Engineering a nanobody against a DUF1840 domain-containing protein

The target was a DUF1840 domain-containing protein from Alcaligenaceae, possibly a single domain of the full protein.

Target sequence: MIVTFRSKAAGAVIMLGEHAKPLLELAGKPSDIAGGTRGVFTPEQLGEAIRRIEAALGNERDPQFDETDPVEKEKAARYVGLKQRAFPLLDMLRKAHEQQVNVTWES

Starting nanobody (VHH) sequence: EVQLVESGGGLVQPGGSLTLSCAASGFTSDILLRAWYRQAPGKKRELVAGITSYGIPMYADSVKGRFTISRDNAKNSVYLQMNSLRAEDTAVYYCAAITDDDDDPDKLKYYWGQGTLVTVSS

This is the structural model for those sequences.
């Protein structure tokens, strides 16, 4: 149940399928593709994928959470986990975009 | 020569704890994932826990909240802390390392340890 992301621009990135799926959906893939066995971002798709992930995760500005509220504290923890898992993929997408090569994944 | 050496297996009662260790040596490429797999008799080998080169842990649903993976880069070692053990955790546990293939960078290469038996039984 491991998903492996590959590109000629960077070393492989490995994560659980359950972690990969929400990142792929965030990046613009339909749910059946994001949960499928393989896929690709072509060079033409990388720019939008990067912008979508950056917008969702506040690349320059993190959302504010009231950590004295248990509901808000849980939201903050989930946000931090998602951002940590997204960083290696985002780094690969950026490098692939610069070099105009594919990013592929398979499980 | 690449080697992965597990230790720490044994017999334990339900509800007990064990720590598995895996020492790595001889790797010349970066290790993308350090992981623990397990195989019970008559079942497929399954991922239990892993930790990426970025230090991001992952767990199978069946062990979340009970098992913790950690690593010590200075000793080239990973550890699996197993708490609240159940009979269904009985298996041979294998440590694994996943790298890029030096001869074909489009492929992954899996390295496996010898396995260590964990038996959870009264």
């Amino acid at each position: 149940m491991i998903v492996t992301f590959r590109s000629k621009a960077a070393g492989a990135v490995i994560m659980l399928g359950e972690h990969a799926k929400p990142l792929l959906e965030l990046a613009g893939k339909p749910s059946d593709i994001a949960g499928g066995t393989r896929g690709v971002f072509t060079p033409e798709q990388l720019g939008e994928a990067i912008r979508r992930i950056e917008a969702a995760l506040g690349n320059e500005r993190d959302p504010q959470f009231d950590e004295t509220d248990p509901v808000e504290k849980e939201k903050a923890a989930r946000y931090v986990g998602l951002k940590q898992r997204a960083f290696p993929l985002l780094d690969m997408l950026r490098k692939a975009h610069e070099q105009q090569v594919n990013v592929t994944w398979e499980s | 020569e690449v080697q992965l050496v597990e230790s720490g297996g044994g017999l334990v009662q339900p509800g007990g704890s064990l720590t598995l260790s895996c020492a790595a040596s001889g790797f010349t490429s970066d290790i993308l994932l350090r992981a623990w797999y397990r195989q019970a008799p008559g079942k497929k080998r399954e991922l239990v826990a892993g930790i990426t080169s970025y230090g991001i842990p992952m767990y199978a649903d069946s062990v979340k909240g009970r098992f913790t993976i950690s690593r010590d880069n200075a000793k080239n070692s990973v550890y699996l802390q197993m708490n609240s053990l159940r009979a269904e955790d009985t298996a041979v546990y294998y440590c694994a390392a996943i790298t890029d293939d030096d001869d074909d960078p489009d492929k992954l290469k899996y390295y496996w340890g010898q396995g260590t038996l964990v038996t959870v039984s009264s």

Residues are numbered sequentially along each chain, not by an antibody scheme. The site combined target strand residues, including Thr4, Arg6, Ile14 and Leu16, with a helical patch around Pro88. Initially, the binder's CDR1 loop rested on target Ile14, CDR2 covered Leu16 and the helical patch, and CDR3 met Thr4, Arg6 and Ile14. Every structure and binding outcome described here was predicted by computation rather than measured.

Each variant carried swaps in the binder and was compared with the current lead, beginning with the starting nanobody.

1. The swap p.Lys107Trp in CDR3 was predicted to impair binding. Binder Lys107 had hydrogen-bonded to target Arg6 through its backbone, whereas the variant could not be placed reliably on the target. Tryptophan has the same backbone groups, so its bulky ring may have disturbed the loop's fit.

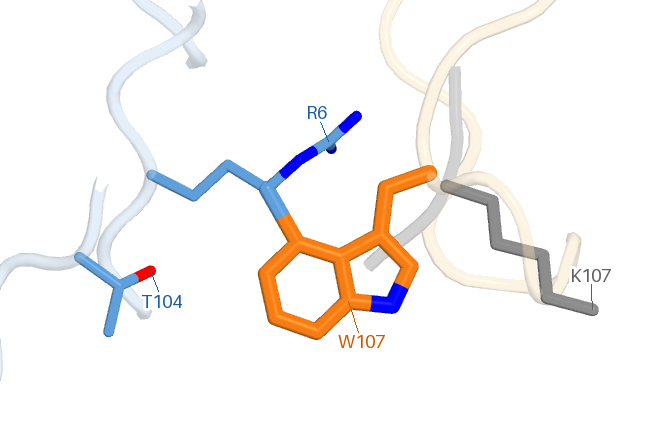
The swap p.Lys107Trp is shown with the old side chain in gray, the new one in orange, and target Arg6 and Thr104 in blue. Only one of the repeated predictions is pictured each time, with dashes for its possible hydrogen bonds; the discussion ignores those that don't recur across predictions.

2. The CDR3 variant p.Pro105Asp + p.Lys107Asp + p.Leu108Asp came out ahead in the prediction and became the current lead. Binder Leu108 had only packed against target Thr4 and Arg6, while Asp108 still touched Thr4, hydrogen-bonded to it and formed a salt bridge with Arg6. Binder positions 105 and 107 lost their backbone bonds to that arginine, leaving Asp105 without a steady partner and Asp107 near the like-charged target Glu106. The polar contacts at 108 plausibly outweighed these costs, although no swap was isolated.

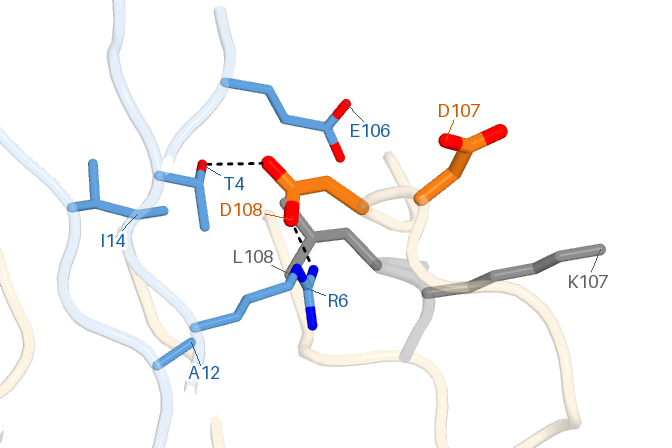
The swaps p.Leu108Asp and p.Lys107Asp appear with target Thr4, Arg6 and Glu106.

3. Combining p.Ser29Ile + p.Met58Ile + p.Asp107Lys was predicted to be very damaging. In the lead, CDR1 Ser29 had no stable contact, CDR2 Met58 lay against target Met15 and Leu16, and CDR3 Asp107 sat near target Glu106. No dependable complex emerged. Branched isoleucine may fit less well than flexible methionine at 58, but this variant could not separate the effects.

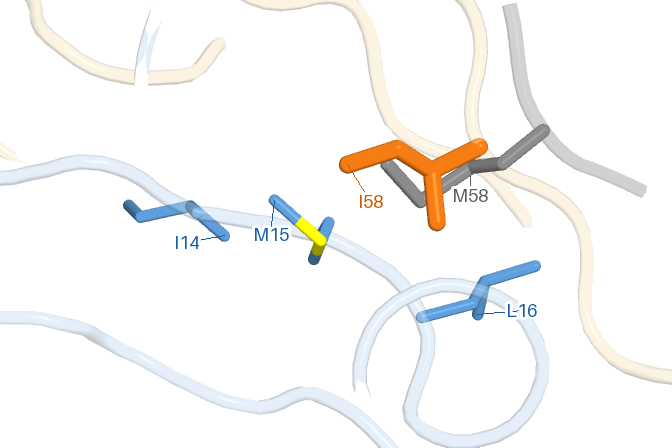
The swap p.Met58Ile is drawn beside target Ile14, Met15 and Leu16.

4. The CDR3 pair p.Ile98Leu + p.Asp100Glu was expected to reduce affinity. Binder Ile98 had packed against target Ile14, and binder Asp100 had formed a salt bridge with target Arg6. Both swaps preserved chemical character, yet the binding mode became uncertain, suggesting that shape or reach mattered at one or both positions.

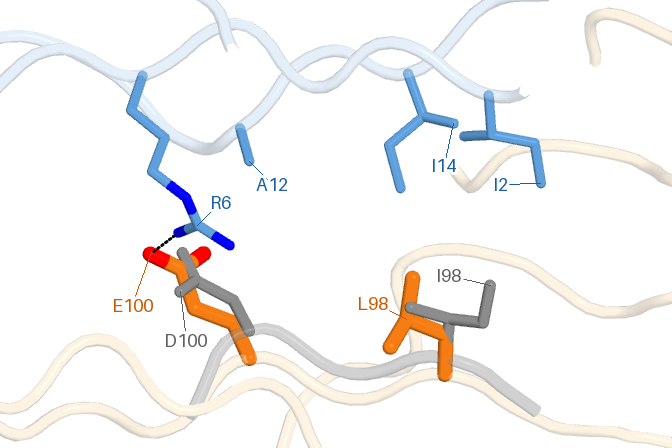
The swaps p.Asp100Glu and p.Ile98Leu appear with target Ile2, Arg6, Ala12 and Ile14.

5. With p.Tyr54His + p.Met58Ile + p.Asp106Asn, the design came out far behind in the prediction. CDR2 Tyr54 had rested on target Pro88, CDR2 Met58 on target Met15 and Leu16, and the backbone of CDR3 Asp106 had bonded to target Arg6. Without a trustworthy model of the new complex, the fate of each contact was unknown.

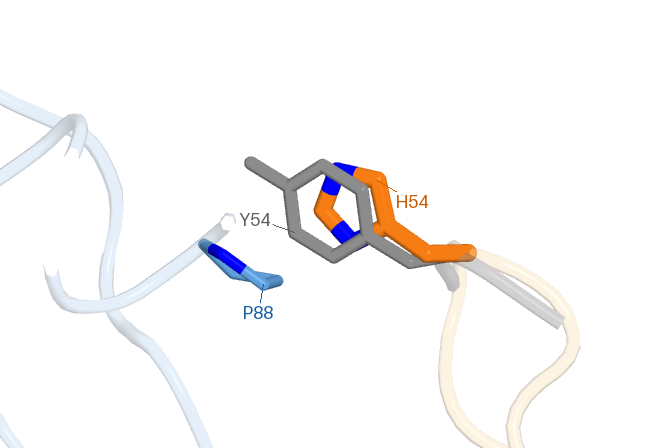
The swap p.Tyr54His is overlaid on the earlier design's pose beside target Pro88.

6. The variant p.Leu32Phe + p.Ile98Val + p.Asp106Gly was predicted to impair binding severely. CDR1 Leu32 had contacted target Ala12 and shared target Ile14 with CDR3 Ile98, while binder Asp106 supplied its backbone bond. The variant had no clear orientation on the target. Crowding by phenylalanine, a gap left by valine and loosening by glycine were all possible causes.

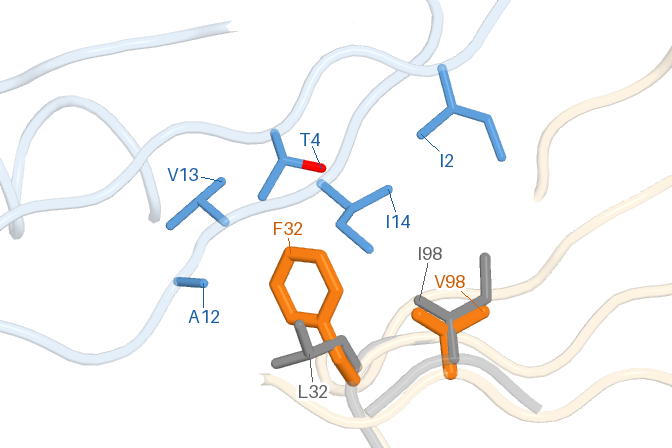
The swaps p.Leu32Phe and p.Ile98Val are laid onto the earlier pose near target Ala12, Val13 and Ile14.

7. Together, p.Tyr54Met + p.Ile56Lys + p.Asp108Gln were expected to reduce affinity sharply. CDR2 Tyr54 and Ile56 had covered target Pro88, with Ile56 also touching target Arg85, and CDR3 Asp108 had engaged target Thr4 and Arg6. The new contacts could not be assigned. Placing lysine near an arginine may have been unfavorable, as may losing the ring at 54 or lengthening residue 108.

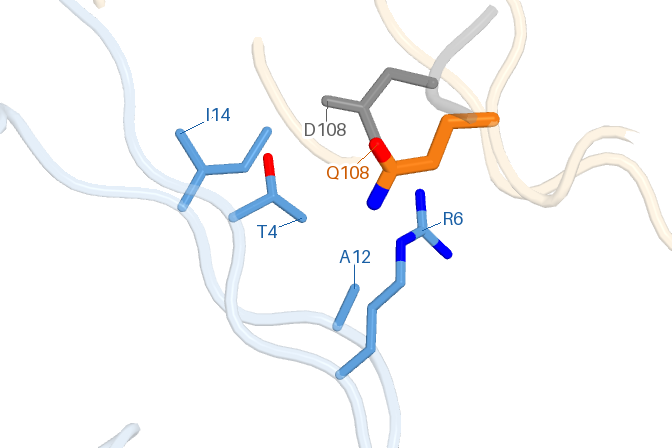
The swap p.Asp108Gln is superimposed on the earlier pose with target Thr4 and Arg6.

8. The prediction put p.Tyr59Pro + p.Asp106Gly far behind the current lead. CDR2 Tyr59 had only grazed target Leu16, and CDR3 Asp106 had reached target Arg6 through its backbone. No convincing pose remained. Because proline restricts a backbone and glycine frees it, either could have altered a loop's shape.

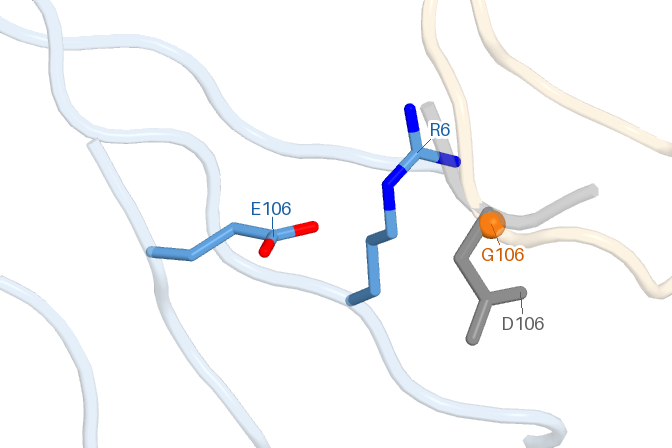
The swap p.Asp106Gly is placed on the earlier pose near target Arg6 and Glu106.

9. The pair p.Tyr54Phe + p.Asp100Glu was predicted to be highly damaging. One swap removed the hydroxyl from the CDR2 ring lying on target Pro88, and the other lengthened the CDR3 acid paired with target Arg6. The resulting complex was too uncertain to interpret. Glutamate at 100 also featured in variant 4, which cast suspicion on it without isolating it.

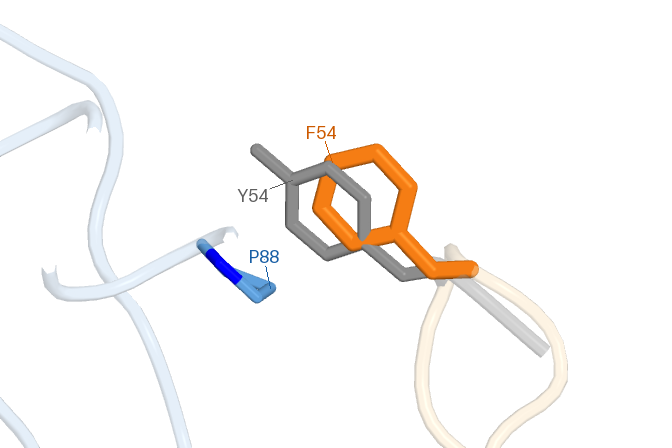
The swap p.Tyr54Phe is mapped onto the earlier pose beside target Pro88.

10. On its own, p.Tyr54His was predicted to impair binding greatly. Binder Tyr54 had packed against target Pro88, and with histidine the nanobody could no longer be positioned with confidence. The smaller, more polar ring probably suited this nonpolar contact poorly. This swap could have sufficed to explain variant 5.

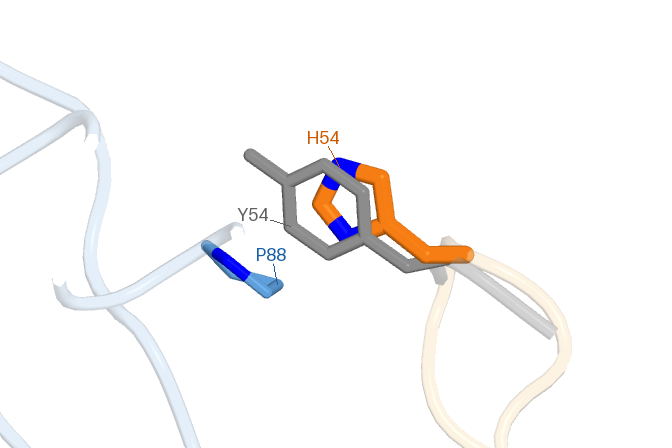
The single swap p.Tyr54His is shown on the earlier pose with target Pro88.

11. In CDR1, p.Leu33Trp came out far behind in the prediction. Binder Leu33 had sat against target Ile14, whereas tryptophan gave no reliable arrangement. Both residues are hydrophobic, so excess size was the likely problem.

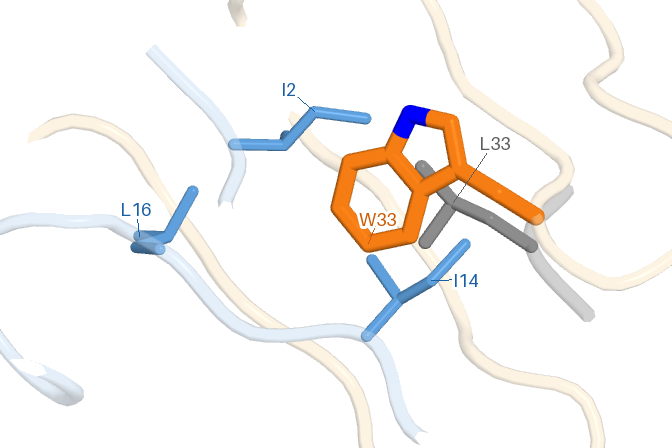
The swap p.Leu33Trp appears with target Ile2, Ile14 and Leu16.

12. The CDR3 variant p.Ile98Leu + p.Asp106Gly was expected to reduce affinity greatly. The original residues had provided packing against target Ile14 and a backbone bond to target Arg6, respectively, and their replacements left the pose unresolved. Altered branching or added flexibility might have been responsible, but neither swap was tested alone.

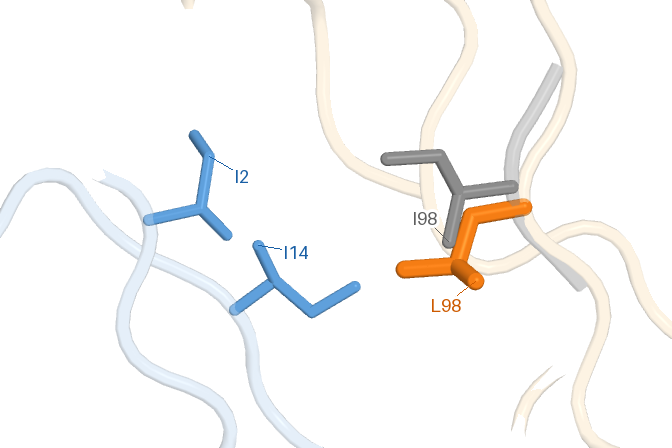
The swap p.Ile98Leu is drawn with target Ile2 and Ile14.

13. The reversion p.Asp107Lys was predicted to improve binding and gave the new current lead. It removed a negative CDR3 charge near target Glu106 and restored the backbone hydrogen bond to target Arg6, and both effects probably helped. In hindsight, the gain in variant 2 likely came from binder position 105 or 108, and the loss in variant 3 from 29 or 58.

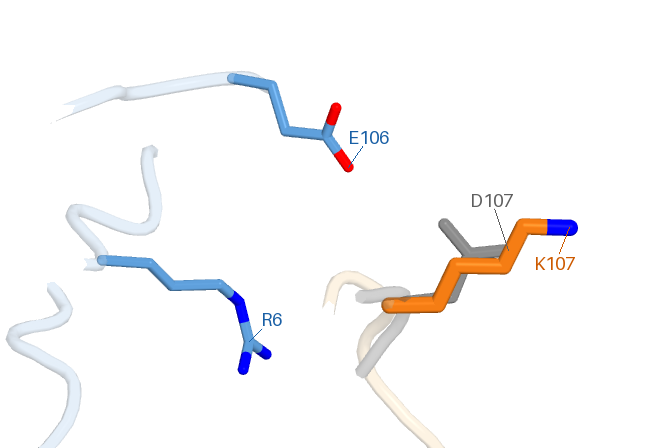
The swap p.Asp107Lys is shown with target Arg6 and Glu106.

14. In CDR2, p.Pro57Ile was predicted to be severely damaging. Binder Pro57 had leaned on target Val80, and the variant lacked a credible placement. Isoleucine could also offer nonpolar packing, so proline's contribution may have been to hold the loop in shape.

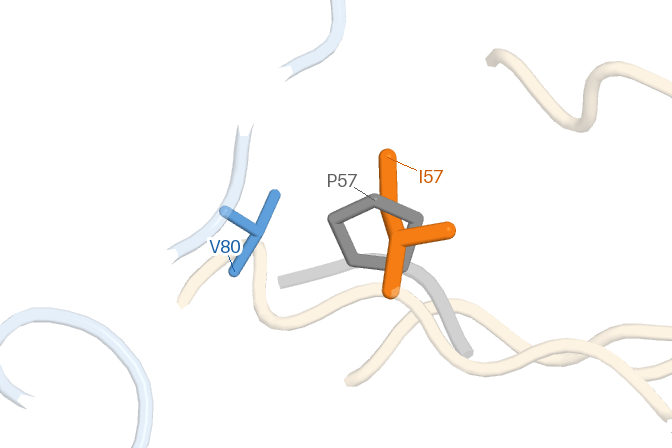
The swap p.Pro57Ile is overlaid on the earlier pose beside target Val80.

15. The CDR3 pair p.Asp106Asn + p.Asp108Asn was expected to enhance affinity and was carried forward. Binder Asp106 had by then only brushed target Arg6 and Glu106, whereas Asn106 made a backbone hydrogen bond to Arg6. Binder Asn108 gave up the salt bridge but hydrogen-bonded to target Thr4 and Arg6. Elsewhere, binder Leu33 gained packing against target Ile2, and framework Lys64 lost its salt bridge with target Glu18. Neutral amides may have preserved hydrogen bonding while easing repulsion around this acidic loop, though the credit could not be divided.

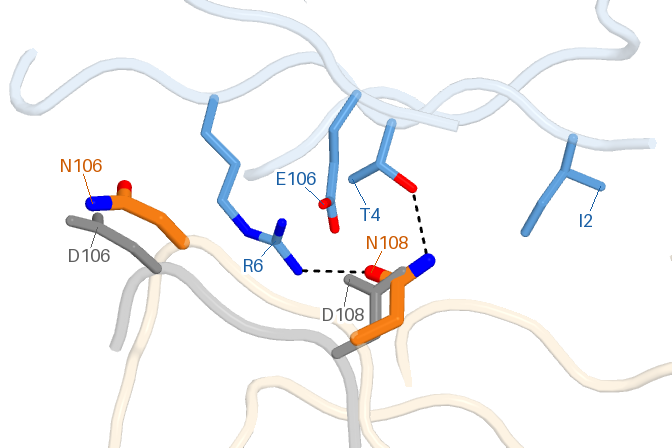
The swaps p.Asp108Asn and p.Asp106Asn appear with target Ile2, Thr4, Arg6 and Glu106.

16. The swap p.Thr99Tyr came out behind in the prediction. CDR3 Thr99 had made marginal contact with target Arg6, and tyrosine found no consistent partner. Binder Leu33, Tyr54 and Met58 lost their packing against target Ile2, Val13 and Ile14, respectively, suggesting that the larger residue shifted the interface indirectly.

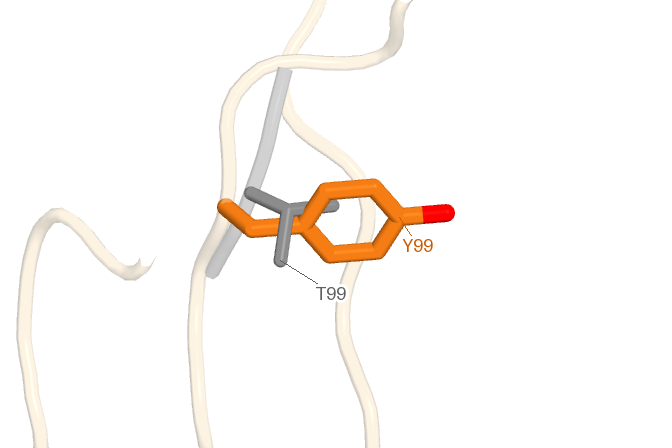
The swap p.Thr99Tyr is shown with no target residue close enough to draw.

17. The variant p.Tyr59Pro + p.Asn106Arg was predicted to impair binding severely. CDR2 Pro59 skimmed target Leu16 as tyrosine had, while CDR3 Arg106 lost the backbone bond and only grazed target Arg6 and Glu106. Framework Leu47 gained contact with target Leu16, but binder Tyr54 lost both its packing against target Val13 and its hydrogen bond to the backbone of target Ile14. Proline may have distorted CDR2, or arginine may have fitted poorly beside the target's own arginine.

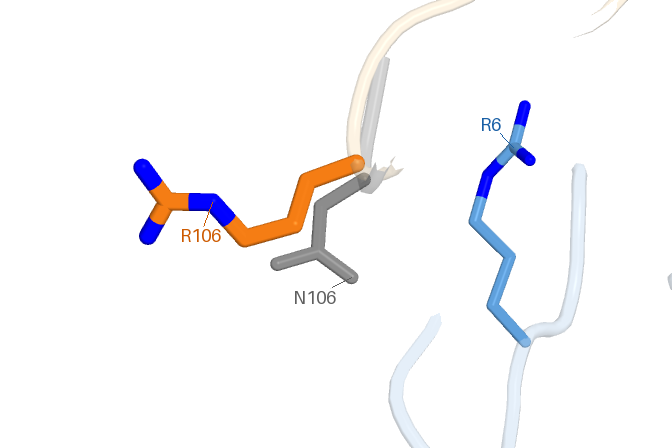
The swap p.Asn106Arg is drawn beside target Arg6.

The best design overall was variant 15, which differed from the start by p.Pro105Asp + p.Asp106Asn + p.Leu108Asn. It came out far ahead of the starting nanobody in the prediction, with moderate confidence in its modelled interface.

Final sequence: EVQLVESGGGLVQPGGSLTLSCAASGFTSDILLRAWYRQAPGKKRELVAGITSYGIPMYADSVKGRFTISRDNAKNSVYLQMNSLRAEDTAVYYCAAITDDDDDDNKNKYYWGQGTLVTVSS

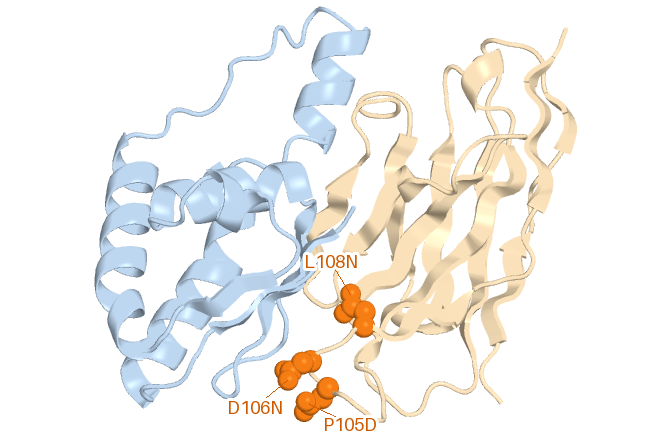
The whole final complex is shown with the target in pale blue, the binder in pale orange, and side chains that differ from the start as orange spheres.

The predictions favored a binder with closely fitted nonpolar packing beside a polar CDR3. Binder Leu32, Leu33 and Met58 covered the strand surface around target Ile14. Binder Tyr54 and Ile56 covered target Pro88, with the tyrosine also hydrogen-bonding to the target backbone. Target Arg6 was held by a salt bridge from binder Asp100 and by backbone bonds from binder Asp105, Asn106 and Lys107. Lysine was preferred at binder position 107, and the best designs had a short polar side chain at 108 that reached target Thr4 and Arg6 without needing a charge.

Single swaps in the binder argued against tryptophan at 33 or 107, tyrosine at 99, histidine at 54, isoleucine in place of Pro57, and an acid at 107 near target Glu106. Isoleucine at 58, proline at 59, leucine at 98, glutamate at 100 and glycine at 106 were disfavored only in combinations, so the case against each was weaker. Overall, the predictions favored preserving the shapes of the hydrophobic residues while adjusting charge and hydrogen bonding around target Arg6.